The target is RNA-free ribonuclease P from Nitrosococcus oceani, a protein-only enzyme that trims precursor transfer RNAs. The site is a mostly helical surface with both charged and hydrophobic side chains.

Target sequence: MERFILDTSVFTNPDTFNQFARDAVEATRIFLQLARRADAEFFIPGSVYEEFRLMKDLASLGGDFESVVKIRSPRRYSLTIPSEFLYELIHEVRHRIDRGLRIAEEHARMAAQPGTVADQGALITRLRERYRETLRRGIVDSREDIDVLLLAYELDGVLLSADEGLRKWADKVGVKIILPQHLRRVLENLTSCSRPQK

The binder is a nanobody, numbered sequentially rather than by an antibody scheme, and it starts as: QVQLVESGGGVVQPGRSLRLSCAASGFTVSDYLMGWYRQAPGKQRELVAYISSDGGTTRYADSVKGRFTISRDNSKNTMYLQMNSLKPEDTAVYYCARIALLKGRPNYWGQGTQVTVSS

The predicted pose of the binder on its target:
């Protein structure tokens, strides 16, 4: 029996939920209908589920959601991992520190170019955007991402994520990953009741 | 698609050297924990050496320390094993592998290259 580990983007990202419906709430409802019939188990870490519950429109589905998707966090205190995983995380952190310096140097050079004081606000905004997009991502900066990764490892399950950083880490550690855009087809293949071909 | 292709094996006399190459495709070698394994006739496949993703950590089996060197060339997406002072007990099929970090064992293997050390 296949085990799938879900993150919030399955339900909140239009690029993902549009395979079910144009509306996030209706898309989630259709997902739950398909998942209930599929020969598979679905899991979401507690940290990710708390994020889901904070979404006003989706919170109304909580009871139905919990009847289909198992809320389970990785067993942090008893799960064993090779110590090399820690060294790879340290390497990633060091790499990001080095990139942060290069981003800061780039923007310092831009600020030194001839220009008006009026451009400083735009430059600072651009620096913050570049920093966030490059450095504040993935399991190094996200409790939720490390929870989904470790849960998938613990359960020998399939991680559903379109996040390139998390996808790369899943590949590094040996966790199976699929793109969420294929989820509907996967669910239909795991059920006895097929829909007409598209 | 992940592919690993070994080359550079052959028959050599004891005390000579060989350099094995592992050409990788479908992924960037410097992003992963990589290793060389070998399997002698009638024996289990064993780790010979590995190199960390940043190249800062290399590790060797006791039987090859000081004689073998693992390295890589990121511009060619290729990993190497320099084998010096070869002994008859180094005779084996050598495999390059991509190691699944949390599993501590390979999830992808090459087809292997034969190394034979004999008079």
């Amino acid at each position: 029996m296949e085990r799938f580990i879900l993150d919030t983007s399955v339900f909140t990202n239009p690029d993902t939920f549009n395979q079910f419906a144009r509306d996030a709430v209706e898309a989630t409802r259709i997902f739950l209908q398909l998942a209930r019939r599929a020969d598979a188990e679905f899991f979401i870490p507690g940290s990710v589920y708390e994020e889901f519950r904070l979404m006003k429109d989706l919170a109304s589905l909580g009871g139905d959601f919990e009847s289909v998707v198992k809320i389970r966090s990785p067993r942090r205190y008893s799960l064993t991992i090779p110590s090399e995983f820690l060294y790879e995380l340290i390497h990633e952190v060091r790499h990001r520190i080095d990139r942060g310096l290069r981003i800061a140097e780039e923007h310092a050079r831009m600020a030194a170019q001839p220009g008006t004081v009026a451009d400083q606000g735009a430059l600072i905004t651009r620096l913050r955007e570049r920093y966030r997009e490059t450095l504040r991502r993935g399991i190094v900066d996200s409790r939720e991402d490390i929870d989904v990764l470790l849960l998938a490892y613990e359960l020998d399950g399939v991680l559903l994520s379109a996040d390139e950083g998390l996808r790369k880490w899943a590949d590094k550690v040996g966790v199976k990953i699929i793109l969420p855009q294929h989820l509907r087809r996967v669910l239909e293949n795991l059920t006895s009741c097929s829909r007409p071909q598209k | 698609q992940v592919q690993l292709v070994e080359s550079g094996g052959g028959v050599v006399q004891p005390g000579r050297s060989l350099r094995l190459s592992c050409a990788a495709s479908g992924f960037t070698v410097s992003d992963y924990l990589m290793g060389w394994y070998r399997q002698a006739p009638g024996k289990q496949r064993e780790l010979v050496a590995y190199i960390s993703s940043d190249g800062g950590t290399t590790r060797y089996a006791d039987s090859v320390k000081g004689r073998f060197t693992i390295s890589r060339d990121n511009s060619k997406n290729t990993m190497y094993l320099q084998m010096n002072s070869l002994k008859p007990e180094d005779t084996a099929v050598y495999y390059c592998a991509r190691i699944a970090l949390l599993k501590g064992r390979p999830n992808y293997w090459g087809q292997g290259t034969q190394v034979t050390v004999s008079s």

All structures and binding effects here are computational estimates that only experiments could confirm.

Q: In the starting binder, Ser52 grazes target Glu84 and Glu88, and Ala100 grazes target Lys172 through Gly174. Binder Leu101 rests against target Glu84, Phe85, Glu88 and Val173. What do S52R, A100N and L101I do together?

A: Computed binding drops sharply, so the start remains the working design. The mutant has no reliable pose. Larger side chains at 52 and 100 may crowd the interface, but neither is tested alone.

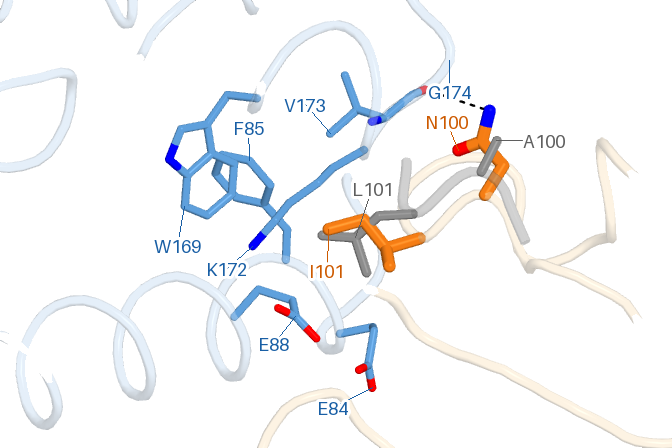
L101I and A100N with target Phe85, Glu88 and Val173, showing old side chains in gray, new ones in orange and target residues in blue. Each close-up shows one of several predicted models, with close polar atoms joined by dashes; the description keeps to bonds found in a majority of the models.

Q: Leu102, in the binder's CDR3 loop, sits among target Ile81, Phe85, Tyr153 and Val173. How does L102F fare?

A: Computed binding holds level, and leucine stays. The ring also reaches target Leu150, but binder Asp31 and Lys103 lose their salt bridges, perhaps cancelling the gain.

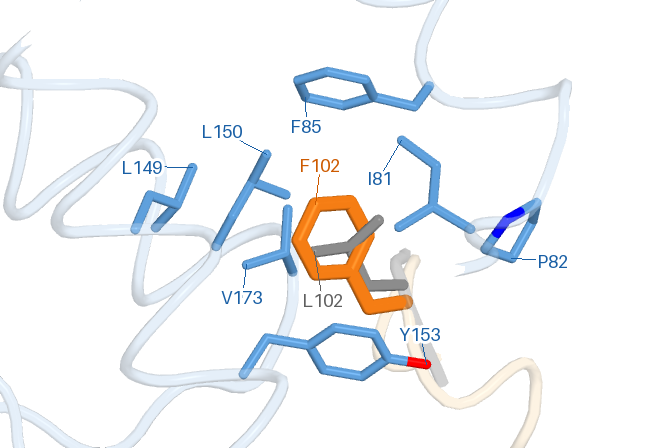
L102F with target Ile81, Phe85, Leu150 and Tyr153.

Q: Binder Ser53 hydrogen-bonds to target Glu88, binder Arg98 pairs with target Asp171, and Leu102 occupies that hydrophobic pocket. What follows from S53N, R98H and L102W?

A: The set is expected to hurt badly and is dropped. No dependable pose emerges. A lost salt bridge or an oversized tryptophan could be responsible.

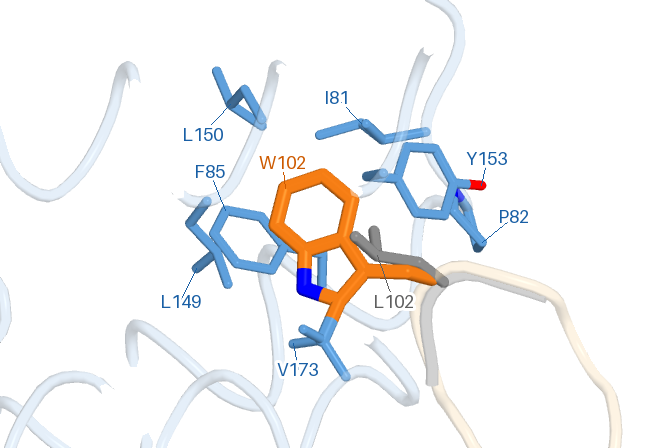
L102W with target Phe85, Leu150 and Tyr153.

Q: CDR3's Lys103 forms a salt bridge with target Asp156. Does K103R matter?

A: It is expected to make little difference and is not kept. Arginine preserves the bridge and leans on target Tyr153, a contact that seems to add little.

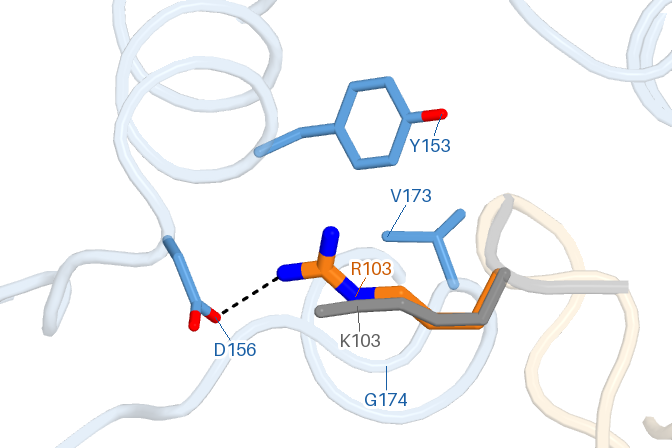
K103R with target Tyr153 and Asp156.

Q: Binder Leu101 and Leu102 both touch target Phe85 and Val173, while Lys103 reaches target Asp156. What about L101I, L102F and K103I?

A: Computed binding goes up slightly, and this mutant becomes the working design. Ile101 adds packing against target Lys172, Phe102 adds target Leu150 and Val175, and Ile103 trades the salt bridge for contact with target Gly174. Fuller hydrophobic packing may explain the joint gain.

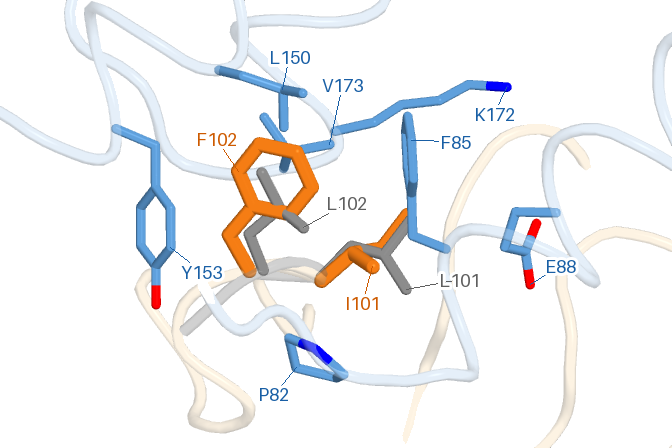
L102F and L101I with target Phe85, Leu150, Tyr153 and Lys172.

Q: Binder Phe102 now lies among target Ile81, Phe85, Leu150, Tyr153, Val173 and Val175. What does F102D do?

A: Computed binding falls steeply, so phenylalanine stays. The binder cannot be placed with confidence, probably because burying a charge among hydrophobic residues is costly.

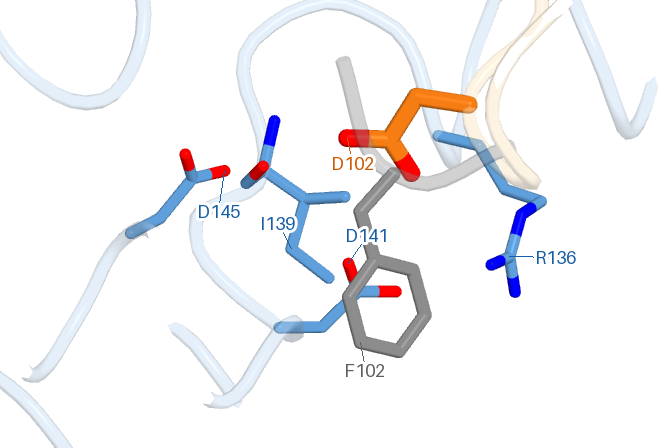
F102D, with the two binders overlaid, alongside target Arg136, Ile139, Asp141 and Asp145.

Q: In CDR2, Asp54 touches target His91. What is the effect of D54F?

A: This change is expected to help and joins the working design. The ring spans target His91, Glu92 and His95, and binder Thr57 gains a hydrogen bond to His91. Covering more helix while removing a negative charge near Glu92 is the likely benefit.

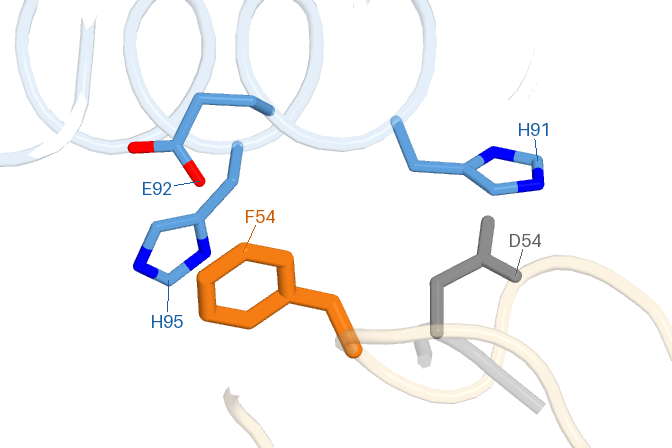
D54F with target His91, Glu92 and His95.

Q: CDR1's Leu33 contacts target Glu84. Binder Ile101 meets target Phe85, Glu88, Lys172 and Val173, while Ile103 only brushes target Val173 and Gly174. How do L33G, I101L and I103P fare?

A: They are expected to hurt greatly and are discarded. Leu101 stays engaged, but Gly33 and Pro103 make no lasting contact, and binder Asp31 loses its bridge to target Lys168. Glycine may loosen CDR1, or proline may distort CDR3.

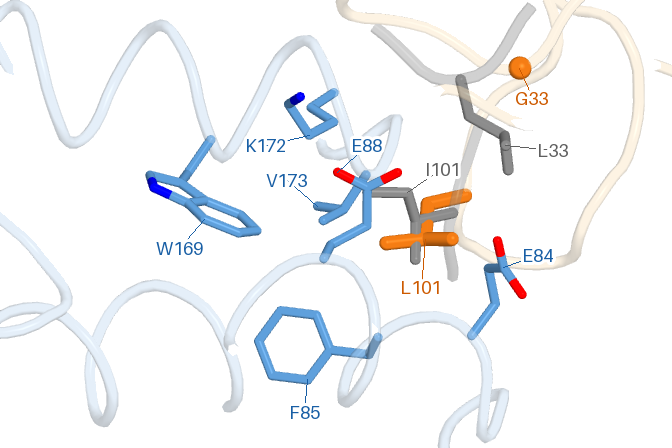
I101L and L33G with target Glu84, Phe85 and Glu88.

Q: Binder Leu33 and Ile101 have those same contacts, and Ile99 skims target Lys172. What happens with L33G, I99T and I101L?

A: Computed binding goes far down, leaving the working design unchanged. There is no trustworthy pose to interpret. Losing Leu33's support is a possible cause shared with the previous mutant, though L33G is never tested alone.

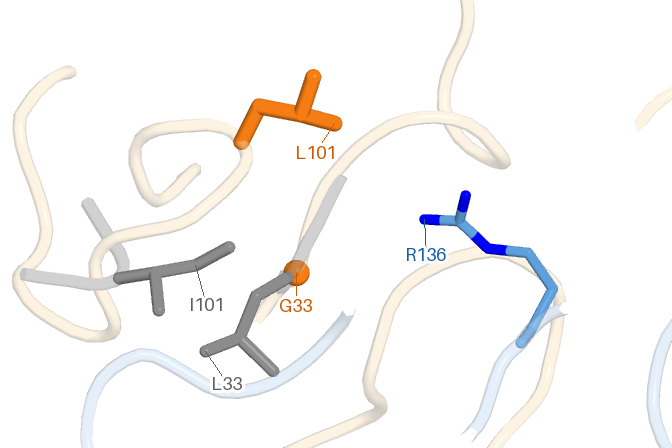
I101L and L33G, with the two binders overlaid, alongside target Arg136.

Q: CDR2's Thr57 hydrogen-bonds to target His91. What does T57Y bring?

A: Computed binding barely moves, and threonine stays. Tyrosine packs against His91 instead of bonding to it, while binder Phe54 loses target Glu92, apparently an even trade.

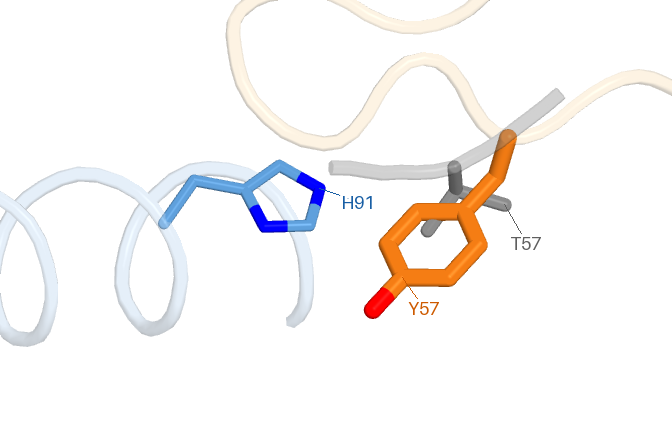
T57Y with target His91.

Q: Binder Leu33 lies against target Glu84. How does L33H compare?

A: It is expected to hurt and is set aside. Histidine hydrogen-bonds to target Glu84 and Glu88, but binder Asp31 and Tyr32 lose contacts with target Lys168, Asp171 and Lys172. The new bonds seem to come at the expense of CDR1's fit.

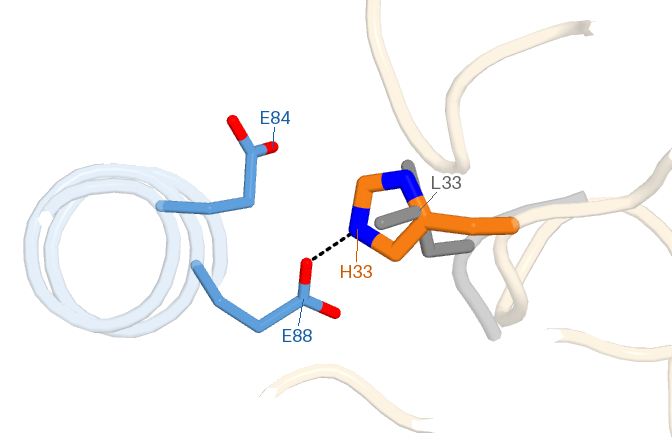
L33H with target Glu84 and Glu88.

Q: Binder Ile101 touches target Phe85, Glu88, Lys172 and Val173, with a backbone hydrogen bond to Lys172. What about I101L alone?

A: Computed binding is essentially unchanged, so isoleucine remains. Leucine keeps the same partners, although some CDR2 contacts shift. Either side chain appears to fit, which suggests that the large losses in mutants altering 101 come from their other changes.

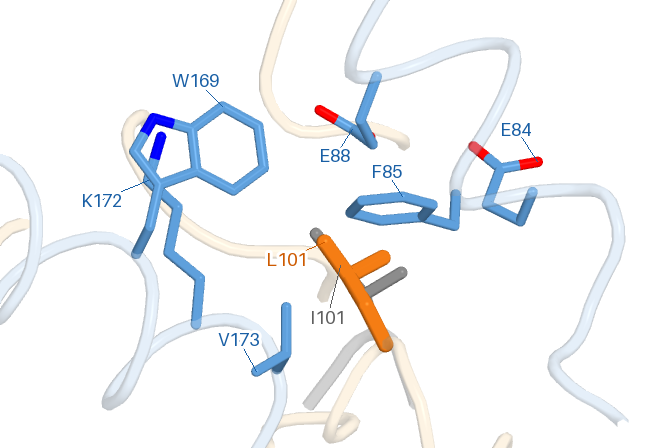
I101L with target Phe85, Glu88, Lys172 and Val173.

Q: Binder Thr57 bonds to target His91, Phe102 fills the pocket, and Ile103 grazes target Val173 and Gly174. What do T57R, F102L and I103R yield?

A: Computed binding goes down, and none is kept. Arg57 and Arg103 form salt bridges with target Glu84 and Asp156, respectively, but Leu102 fills less of the pocket and binder Phe54 loses target Glu92 and His95. The lost packing probably outweighs the new bridges.

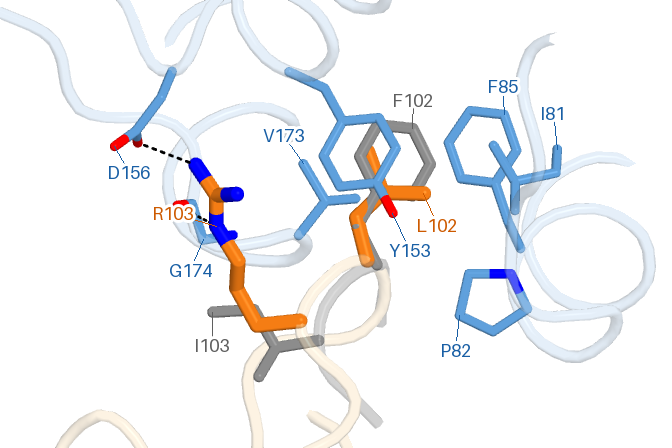
F102L and I103R with target Phe85, Tyr153 and Asp156.

Q: Binder Phe102's pocket contacts include target Leu149, Leu150 and Val175. What does F102L do by itself?

A: This change is expected to hurt severely and is rejected. Leucine misses those residues, and CDR2 loses contacts with target His91 and His95. The ring's reach seems valuable here, yet the two residues are about equal in the starting design, so its value apparently depends on the surrounding sequence.

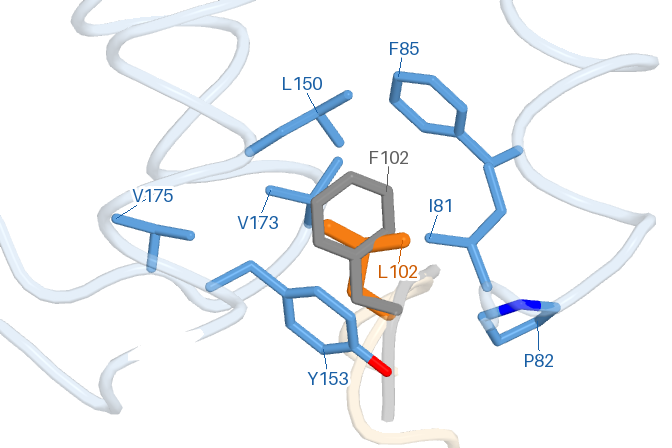
F102L with target Phe85, Leu150, Tyr153 and Val175.

Q: Binder Thr57 still hydrogen-bonds to target His91. How does T57E fare?

A: Computed binding goes up, and Glu57 enters the working design. It both bonds to His91 and packs against it, whereas threonine and tyrosine each do only one. A carboxylate may also suit a histidine that carries some positive charge.

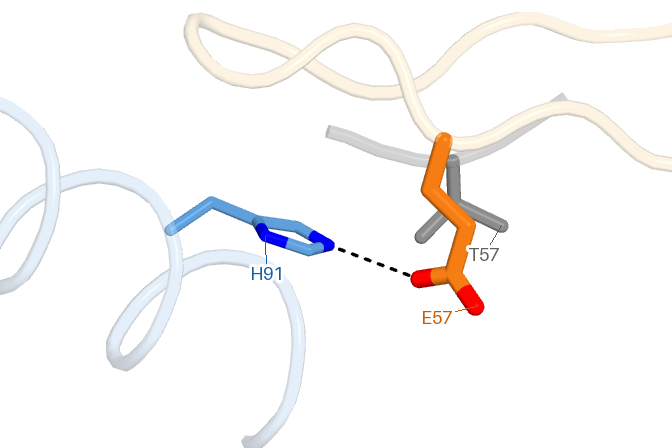
T57E with target His91.

Q: CDR1's Asp31 forms a salt bridge with target Lys168 and a backbone hydrogen bond to target Lys172. What follows from D31R?

A: Computed binding plunges, so aspartate stays. Arginine pairs with target Glu92 but gives up Lys168 and brings positive charge near Lys172, while binder Tyr32 loses its hold on target Asp171. These lysines appear to favor an acidic partner.

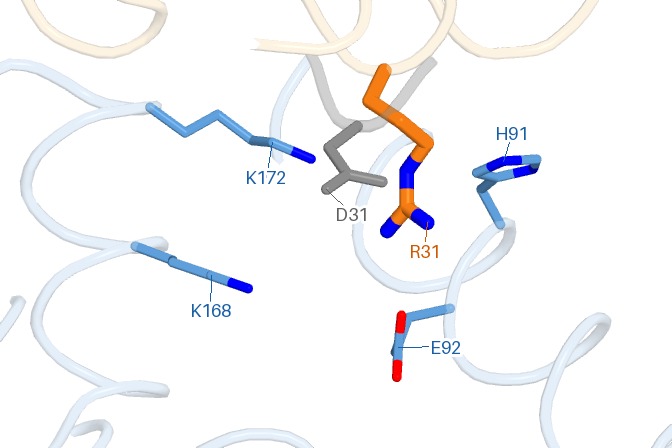
D31R with target Glu92, Lys168 and Lys172.

Q: Binder Glu57 bonds to and rests against target His91. What is the effect of E57Q?

A: It is expected to hurt a great deal, and glutamate is retained. Glutamine makes no stable target contact, and binder Ser53 loses its backbone bond to target Glu88. Because the two side chains are similar in size, charge probably holds glutamate in place.

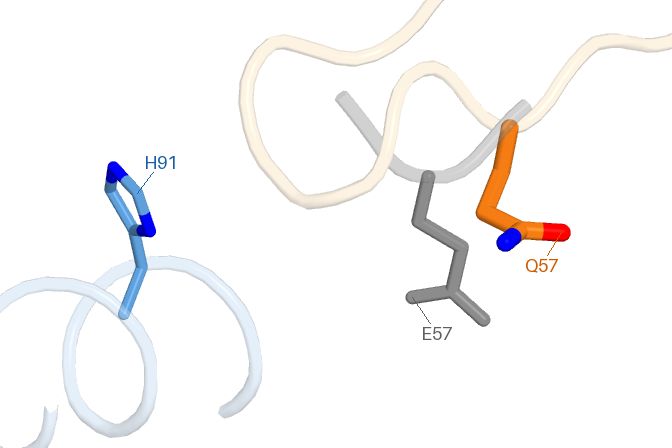
E57Q with target His91.

The best design carries D54F, T57E, L101I, L102F and K103I. Its computed binding is far better than the start's, and its interface is predicted with moderate confidence.

Final sequence: QVQLVESGGGVVQPGRSLRLSCAASGFTVSDYLMGWYRQAPGKQRELVAYISSFGGETRYADSVKGRFTISRDNSKNTMYLQMNSLKPEDTAVYYCARIAIFIGRPNYWGQGTQVTVSS

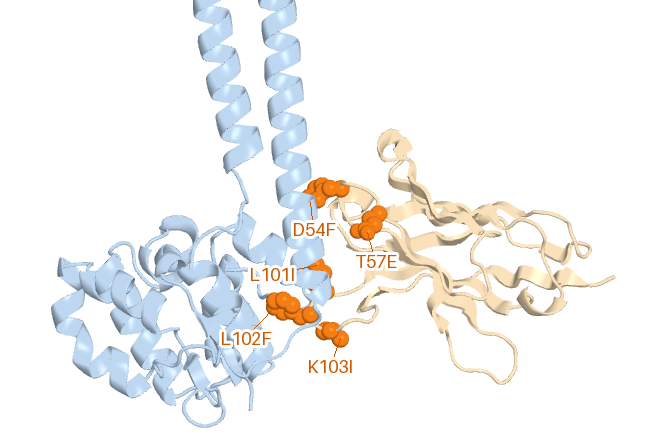
The final complex, with the target pale blue, the binder pale orange and side chains that differ from the start as orange spheres.

Against this target, the predictions favor a hydrophobic CDR3 whose backbone bonds to target Lys172 and Val173. Binder position 101 accepts isoleucine or leucine, and in the improved design 102 prefers phenylalanine for the pocket around target Phe85, Leu150 and Tyr153. A salt bridge from 103 appears dispensable. In CDR2, they favor an aromatic ring at 54 along target His91, Glu92 and His95, and glutamate at 57 beside His91.

They also favor keeping binder Asp31 near target Lys168 and Leu33 against target Glu84. Binder Tyr32 and Arg98 hold target Asp171, and Ser53 holds target Glu88, though none of these is tested alone. The choices predicted to be worth avoiding are aspartate at 102, leucine there once the rest is improved, positive charge at 31, glutamine at 57, and new polar contacts that cost existing packing, as histidine at 33 does.